Q: The target is ribosome maturation factor RimP, from Bacteroidales: MINREDMKKCAEQVLAGTGRLFLVDIEISKDNNIDITIESDKDSVTIDDCIWLSGVIGERFDRDMEDYELTVGSAGLDSPFKVPGQYAKAVGSMVEVKLKGGKKITGKLLQADEDGITLDYERLESAEGKKRKIRTEVTEKFGFETVNSVKYHISFE

The starting binder is: RRERERLAEISERYTLRFTLSRGGFRLELFDPDGTRVLSIVLAGPADIEEFDREVDAVAERLAEMYR

The two are predicted to dock like this:
């Protein structure tokens, strides 16, 4: 029987040994469809990375003992961050932050820690005595208790 | 080998999903919007070297499209 925690620990240990890859998520369906999502702390996940991890897991979890379908993939650019490593990697990049009140902010991620994130972004503020608003650059820390999700901002060029 | 470098460059923009089962191999690429833009399927027992050649061929075609 395939145990989720056993496979998760195996994947985490193997990925940590690379010095560059880390586990983002693992899901196992009732039909033994296993979906492992990984990320690289400095560069992009390659197809060779996915093939390699699939092989290592296949060596430790024998399909002849219990069959399964294994998918290994990278985190999508449109996916909210799930683990601290994704936040750490995104420092210096533009991100989209959805606050719990529904407000959406796009800005540069300056820092992320256990308590929240620090974002550099533009905010519209009223100019003194004027009807017109101006764009003001703001640096602000948001506690995770106020944040619904964070993901990369994909700019079109 | 060179084609693998080009596929790695393409994967910086695309999401990769590699599936292994008793039925074979599947490689899928998704654009940033989550739309599947490529699917390579090899049925049958795992032959990593044959799959690698198919991936290299696909990487070459994608690199030509990016030119």
């Amino acid at each position: 029987m395939i145990n989720r925690e056993d496979m998760k620990k195996c994947a985490e240990q193997v990925l940590a040994g690379t010095g560059r890859l880390f586990l983002v998520d693992i899901e196992i369906s009732k039909d033994n469809n296993i979906d492992i999502t990984i990320e690289s702390d400095k560069d992009s996940v390659t197809i060779d990375d996915c093939i390699w991890l699939s092989g290592v897991i296949g060596e430790r979890f024998d399909r002849d003992m219990e069959d399964y379908e294994l998918t290994v993939g990278s985190a999508g650019l449109d996916s909210p961050f799930k683990v601290p490593g994704q936040y750490a990697k995104a420092v210096g990049s533009m991100v989209e932050v959805k606050l719990k009140g529904g407000k959406k902010i796009t800005g540069k991620l300056l820092q992320a820690d256990e308590d929240g994130i620090t974002l550099d972004y533009e905010r519209l503020e009223s100019a003194e005595g004027k009807k017109r608003k101006i764009r003001t650059e703001v640096t602000e820390k948001f506690g995770f208790e106020t944040v619904n999700s964070v993901k990369y901002h994909i700019s079109f060029e | 080998r060179r084609e693998r470098e080009r596929l790695a460059e393409i994967s910086e923009r695309y999401t990769l999903r590699f599936t292994l089962s008793r039925g074979g191999f599947r490689l899928e690429l998704f654009d940033p919007d989550g739309t599947r833009v490529l699917s390579i399927v090899l049925a049958g027992p795992a032959d990593i070297e044959e799959f690698d050649r198919e991936v290299d061929a696909v990487a070459e075609r994608l690199a030509e499209m990016y030119r």

All structures and outcomes here are computed predictions, and none has been measured.

The first round edits the binder with R4→M. R4, in the first helix, forms a salt bridge with target D48. Is this variant predicted to be the better binder?

A: No, it is predicted to be comparable. Methionine only grazes target D48, which suggests this salt bridge is dispensable. The starting design remains the incumbent.

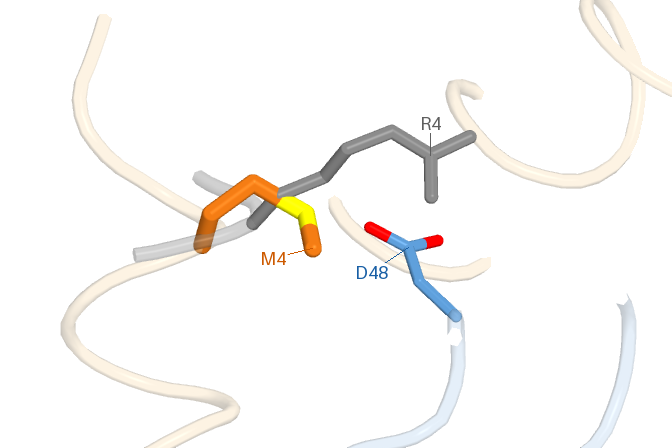
R4→M beside target D48, with the old side chain gray, the new one orange and the target residue blue. Here and below, any dashes link polar atoms that lie close in one sampled model; some don't hold up in repeat predictions, and the text doesn't count them.

Q: Binder L7, in the same helix, rests against target I47. Does L7→W hurt binding?

A: No, predicted binding is essentially unchanged, so leucine stays. Tryptophan also meets target I47, and its extra bulk apparently adds nothing.

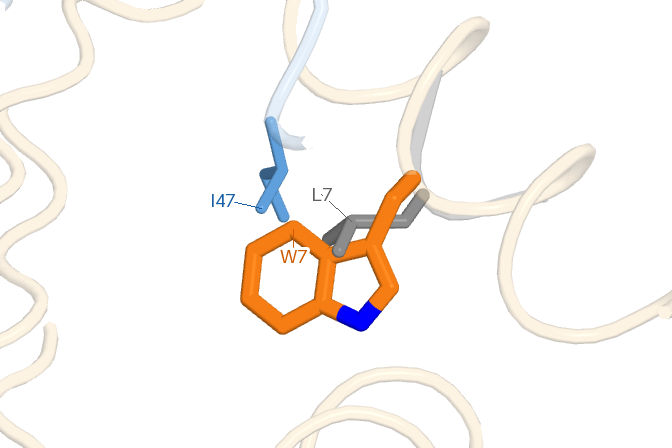
L7→W beside target I47.

Q: Next come S11→A, L16→N and R17→K. Binder S11 brushes target S44 and V45. On the binder's first strand, L16 lies against target T46 and I47 and hydrogen-bonds through its backbone to target S74, while R17 forms a salt bridge with target D35 and touches target T71. Would swapping in this variant improve our hit?

A: No, it is a predicted setback and is dropped. No reliable binding position emerges. Putting polar asparagine in a hydrophobic contact is a plausible cause, but the edits cannot be separated.

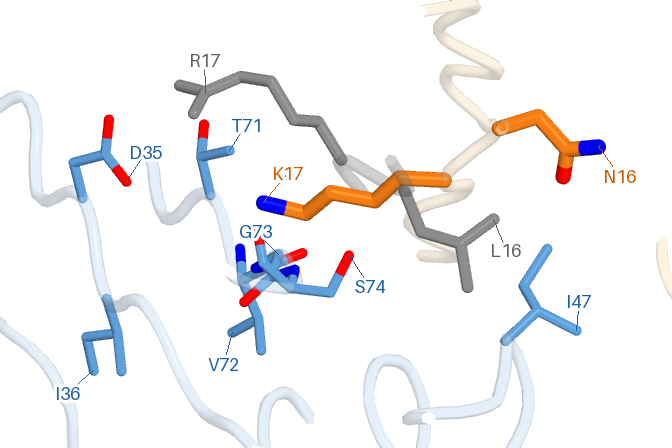
L16→N and R17→K, laid onto the earlier pose, with target residues including D35, I47, T71 and S74.

Q: Further along that strand, binder L20 leans on target R63 and makes backbone hydrogen bonds to target R63 and L70. Does L20→V make it bind better?

A: Yes, predicted binding goes up, making this the incumbent. Both hydrogen bonds survive, though the packing against target R63 goes. Valine favors strand conformations, so it may steady the pairing with the target's strand.

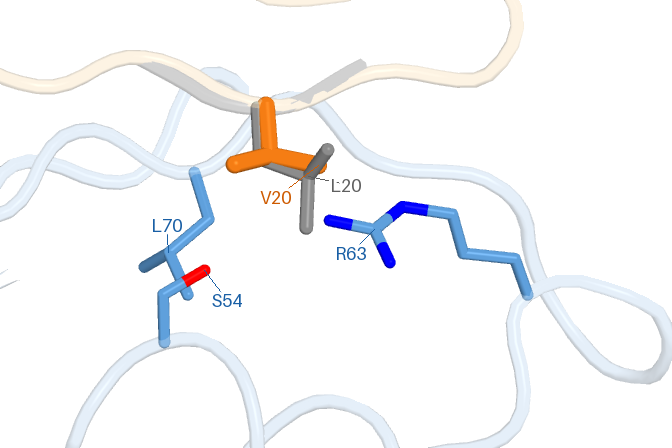
L20→V with target S54, R63 and L70.

Q: Now E3→R, L7→Q and D52→Q arrive together. Binder L7 touches target I47, while binder E3 and D52, in the first and second helices, have no lasting contacts. How should this variant rank against the incumbent?

A: Far above it in predicted binding, and all three edits carry forward. Binder R3 takes over the salt bridge to target D48 from binder R4. Binder Q7 nestles against target T46 and I47, hydrogen-bonding to the backbone of target I47 and D48 and to the latter's side chain. Binder Q52 meets target I51.

Glutamine's amide can satisfy polar groups that leucine cannot, and shedding two negative charges probably suits this acidic patch. No single edit can take the credit.

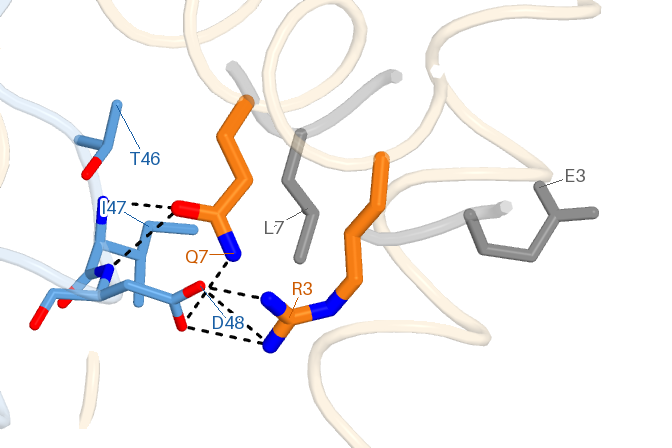
L7→Q and E3→R with target T46, I47 and D48.

Q: This round combines Y14→F, L16→I and L42→G. Binder Y14, in a loop, grazes target S74. Binder L16 now fits against target T46, I47, C50 and S74, and binder L42, in the third strand, has no regular partner. Is this predicted to be the better binder?

A: No, it is predicted to be worse, and the incumbent stands. Binder F14 still grazes target S74, but binder I16 stops packing against it, while keeping the hydrogen bonds. Binder G42 makes no contact. The altered fit could be responsible, or glycine could loosen the binder's sheet.

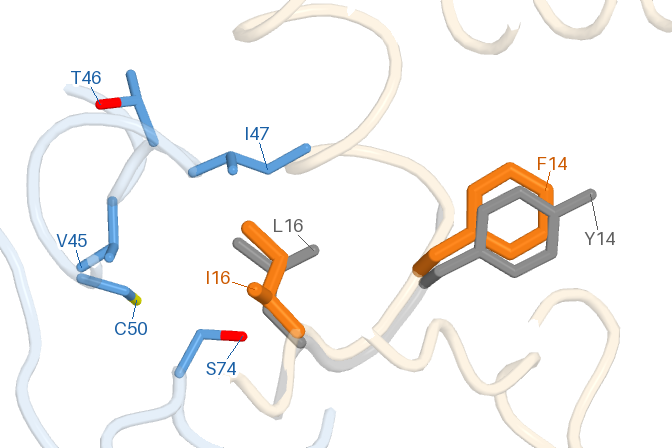
L16→I and Y14→F with target V45, T46, I47, C50 and S74.

Q: L16→I appears again, with R4→F and A43→P. Neither binder R4 nor A43, in the third strand, currently holds on to the target. Do these edits hurt binding?

A: Yes, they hurt predicted binding and are discarded. Binder F4 reaches target T46, but binder I16 loses packing with target C50 and S74. That may be the cost, though proline could also distort its strand.

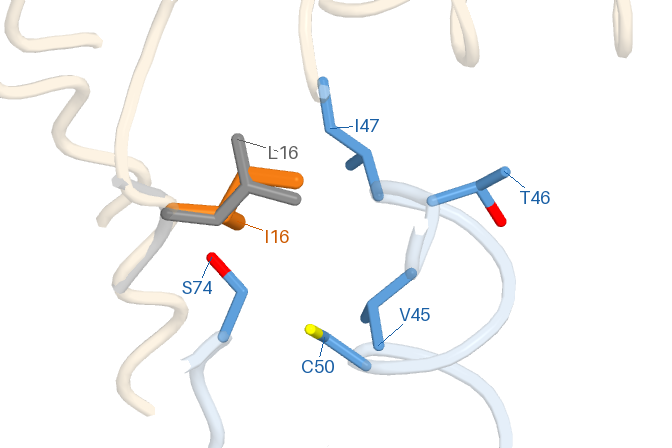
L16→I among target V45, T46, I47, C50 and S74.

Q: Take R4→L, S11→K and I48→L. Binder R4 is unengaged, binder S11 now hydrogen-bonds to the backbone of target V45, and binder I48, in the second helix, sits against target I51. Would this swap improve our hit?

A: No, it is a large predicted setback, so nothing is kept. Binder L4 and K11 find no stable partners, and binder L48 only skims target I51. Binder R13 gains contact with target L77, but binder R3 loses its salt bridge, and binder Q7 loses its packing with target T46 and its bond to target I47. Lysine may be too long here, unsettling the helix, though it is not tested alone.

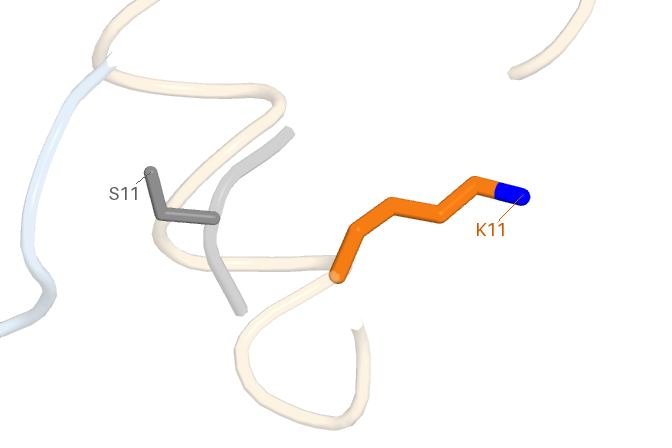
S11→K, with the old binder laid onto the new pose.

Q: What about S11→A, V20→S and D47→S? Binder S11 bonds to target V45, binder V20 bonds to target R63 and L70, and binder D47 is a loop residue without lasting contact. Does the variant bind better?

A: No, predicted binding stays about the same, as does the incumbent. Binder A11 trades its hydrogen bond for packing against target S44 and T46. Binder S20 keeps the backbone bonds and adds a side-chain bond to target R63. Binder S47 stays unengaged, and binder P32 picks up target L77. Gains and losses may cancel.

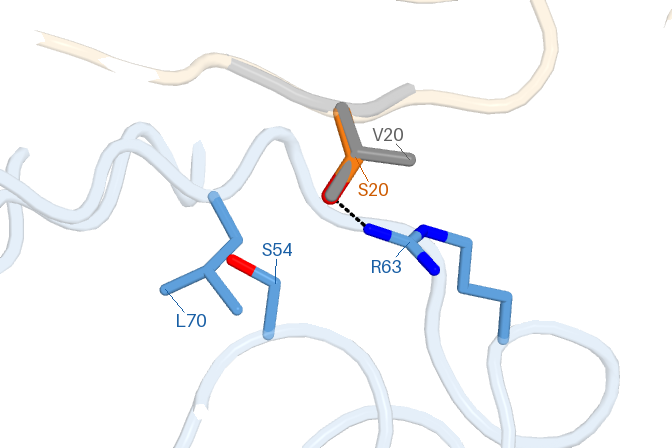
V20→S with target S54, R63 and L70.

Q: Next are A8→L, L16→E and I48→A. Binder A8 brushes target S44, binder L16 covers the patch around target I47 and C50, and binder I48 meets target I51. Where should this variant rank?

A: Far below the incumbent in predicted binding, so it is dropped. The binder sits differently, and none of the new residues holds a contact. A charge on a largely hydrophobic patch is a likely culprit, perhaps compounded by the shorter side chain at binder position 48.

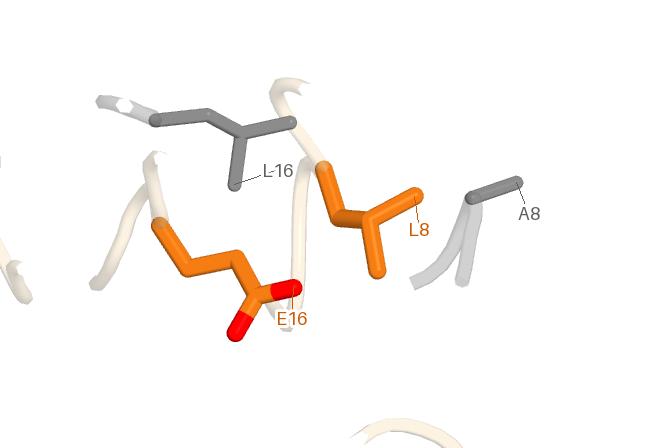
L16→E and A8→L, with the old binder laid onto the new pose.

Q: Now L16→I comes alone, replacing the leucine against target T46, I47, C50 and S74. Is it predicted to be the better binder?

A: No, it is predicted to be worse, and leucine stays. The hydrogen bonds persist, but packing against target S74 disappears, as in both earlier variants with this edit. Branching next to the backbone seems to fit this site less well, which could explain those setbacks too.

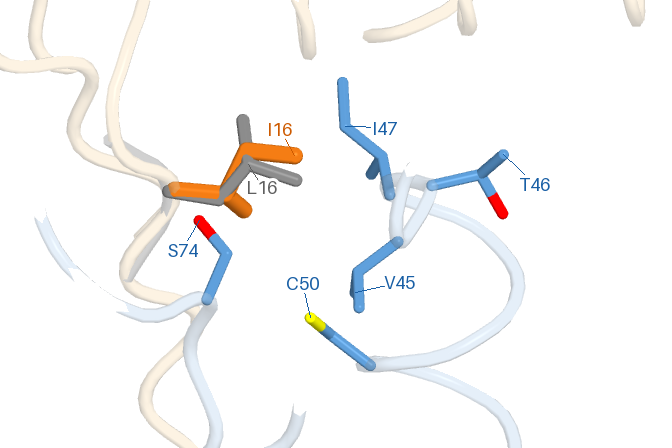
L16→I with target V45, T46, I47, C50 and S74.

Q: This round brings R2→S, A8→K and A59→V. Binder A8 skims target S44, while binder R2, near the chain's start, and A59, in the second helix, lack stable contacts. Do they hurt binding?

A: No, they help predicted binding, and this variant becomes the incumbent. Binder S2 stays free, binder K8 just reaches target D43, and binder V59 grazes target I47. Lysine may suit the acidic surroundings, but such faint contacts do not really explain the gain.

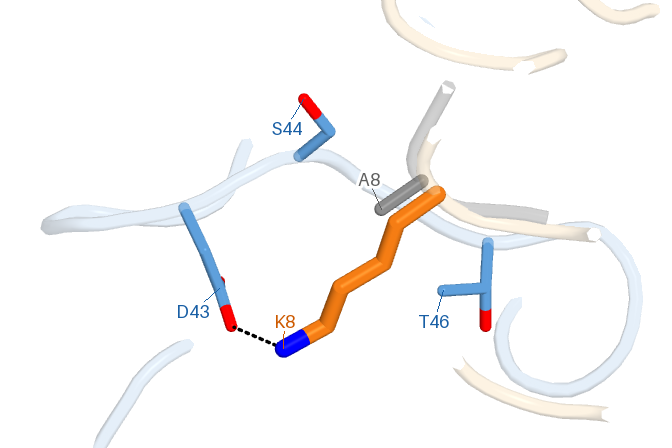
A8→K with target D43, S44 and T46.

Q: S11→G removes the binder side chain that bonds to the backbone of target V45. Would adopting it improve our hit?

A: No, the prediction is a large setback, so serine stays. The binder changes pose and glycine holds no contact. Alanine also lacks that bond yet is tolerated alongside other edits, so glycine's flexibility in a helix, or its lack of anything to pack, is the likelier cause.

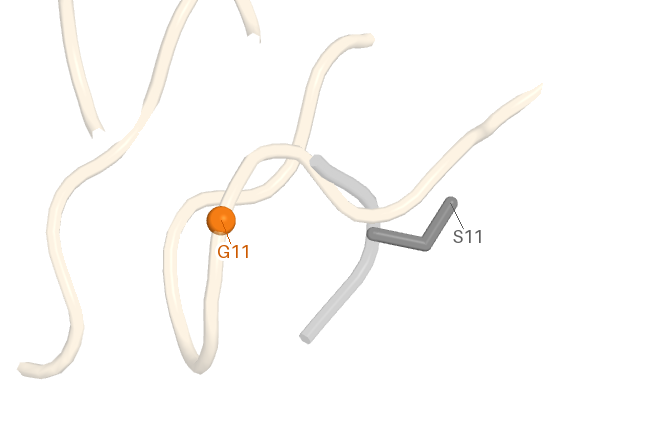
S11→G, with the old binder laid onto the new pose.

Q: Binder Y14 only brushes target S74. Does Y14→F alone make it bind better?

A: No, modelled binding stays about the same, and tyrosine is retained. Phenylalanine makes the same glancing contact, suggesting the hydroxyl contributes little.

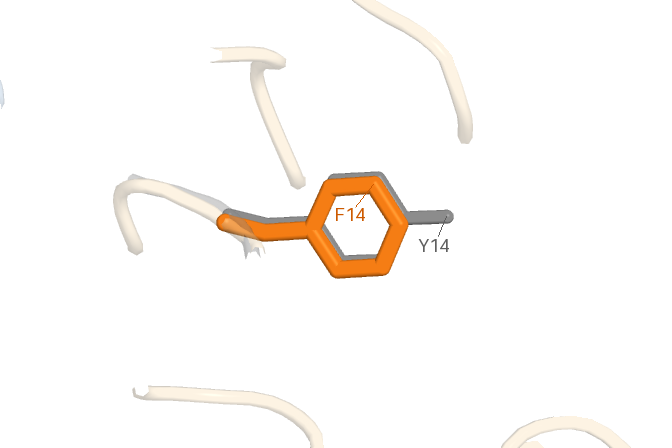
Y14→F in close-up.

Q: Binder L27, on the second strand, presses against target I47. How should L27→F rank against the incumbent?

A: Below it in predicted binding, so it is set aside. Phenylalanine still meets target I47, but binder Q7 loses its packing against target D48. The larger ring may crowd that shared region.

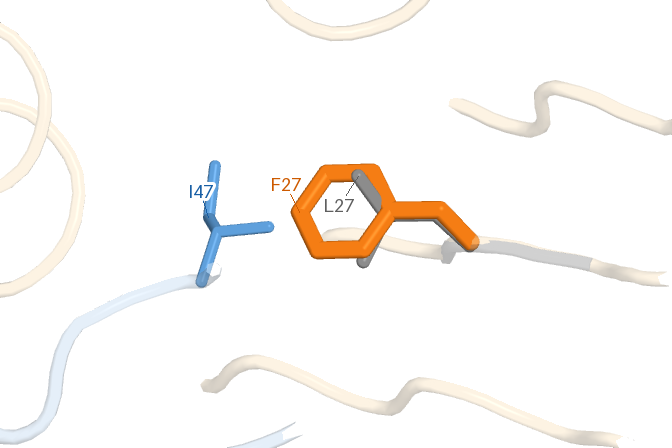
L27→F beside target I47.

Q: Binder I10, in the first helix, has no persistent target contact. Is the I10→V variant predicted to be the better binder?

A: No, it is predicted to be comparable, and the incumbent holds. Binder K8 settles against target D43, but valine stays off the interface, which probably explains the indifference.

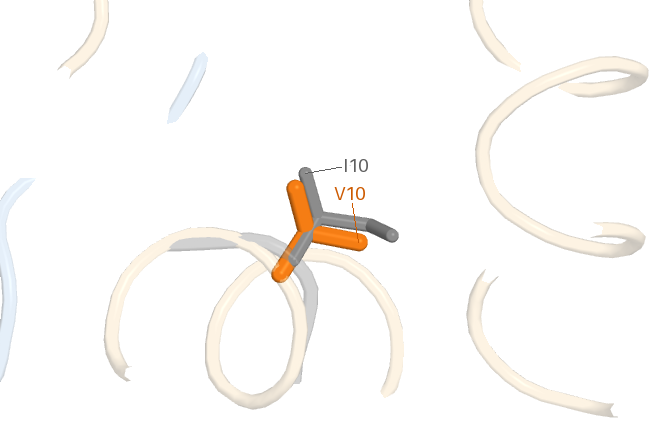
I10→V in close-up.

Q: Which design comes out best overall?

A: The one carrying R2→S, E3→R, L7→Q, A8→K, L20→V, D52→Q and A59→V, predicted to bind far better than the start: RSRRERQKEISERYTLRFTVSRGGFRLELFDPDGTRVLSIVLAGPADIEEFQREVDAVVERLAEMYR

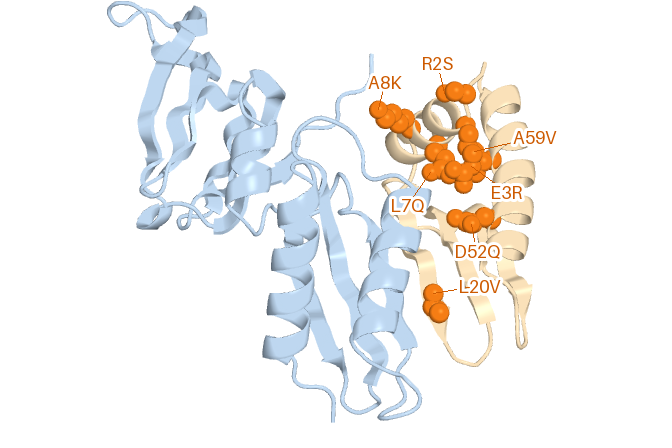
The final complex, with the target pale blue, the binder pale orange and side chains that differ from the start as orange spheres.

Q: So what does this target want from a binder?

A: The predictions favor a strand whose backbone pairs with target S74, V72 and L70 through binder positions 16, 18 and 20. They prefer leucine at 16, and valine over leucine at 20. Binder F18 covers target C50, I51 and S54, binder R17 pairs with target D35, and binder R22 with target D64 and D67, though none of those three is tested alone.

Around target I47, D48 and I51, they favor hydrophobic packing from binder L27, I48 and V55, joined by polar partners: binder R3 for a salt bridge, Q7 for hydrogen bonds and a neutral Q52, which succeed as a group. Binder position 11 appears to need a small side chain, serine or perhaps alanine.

On the binder, they disfavor glycine at 11, isoleucine at 16 and phenylalanine at 27. Combined edits also warn, less directly, against lysine at 11, polar or charged residues at 16, and weaker packing at 48.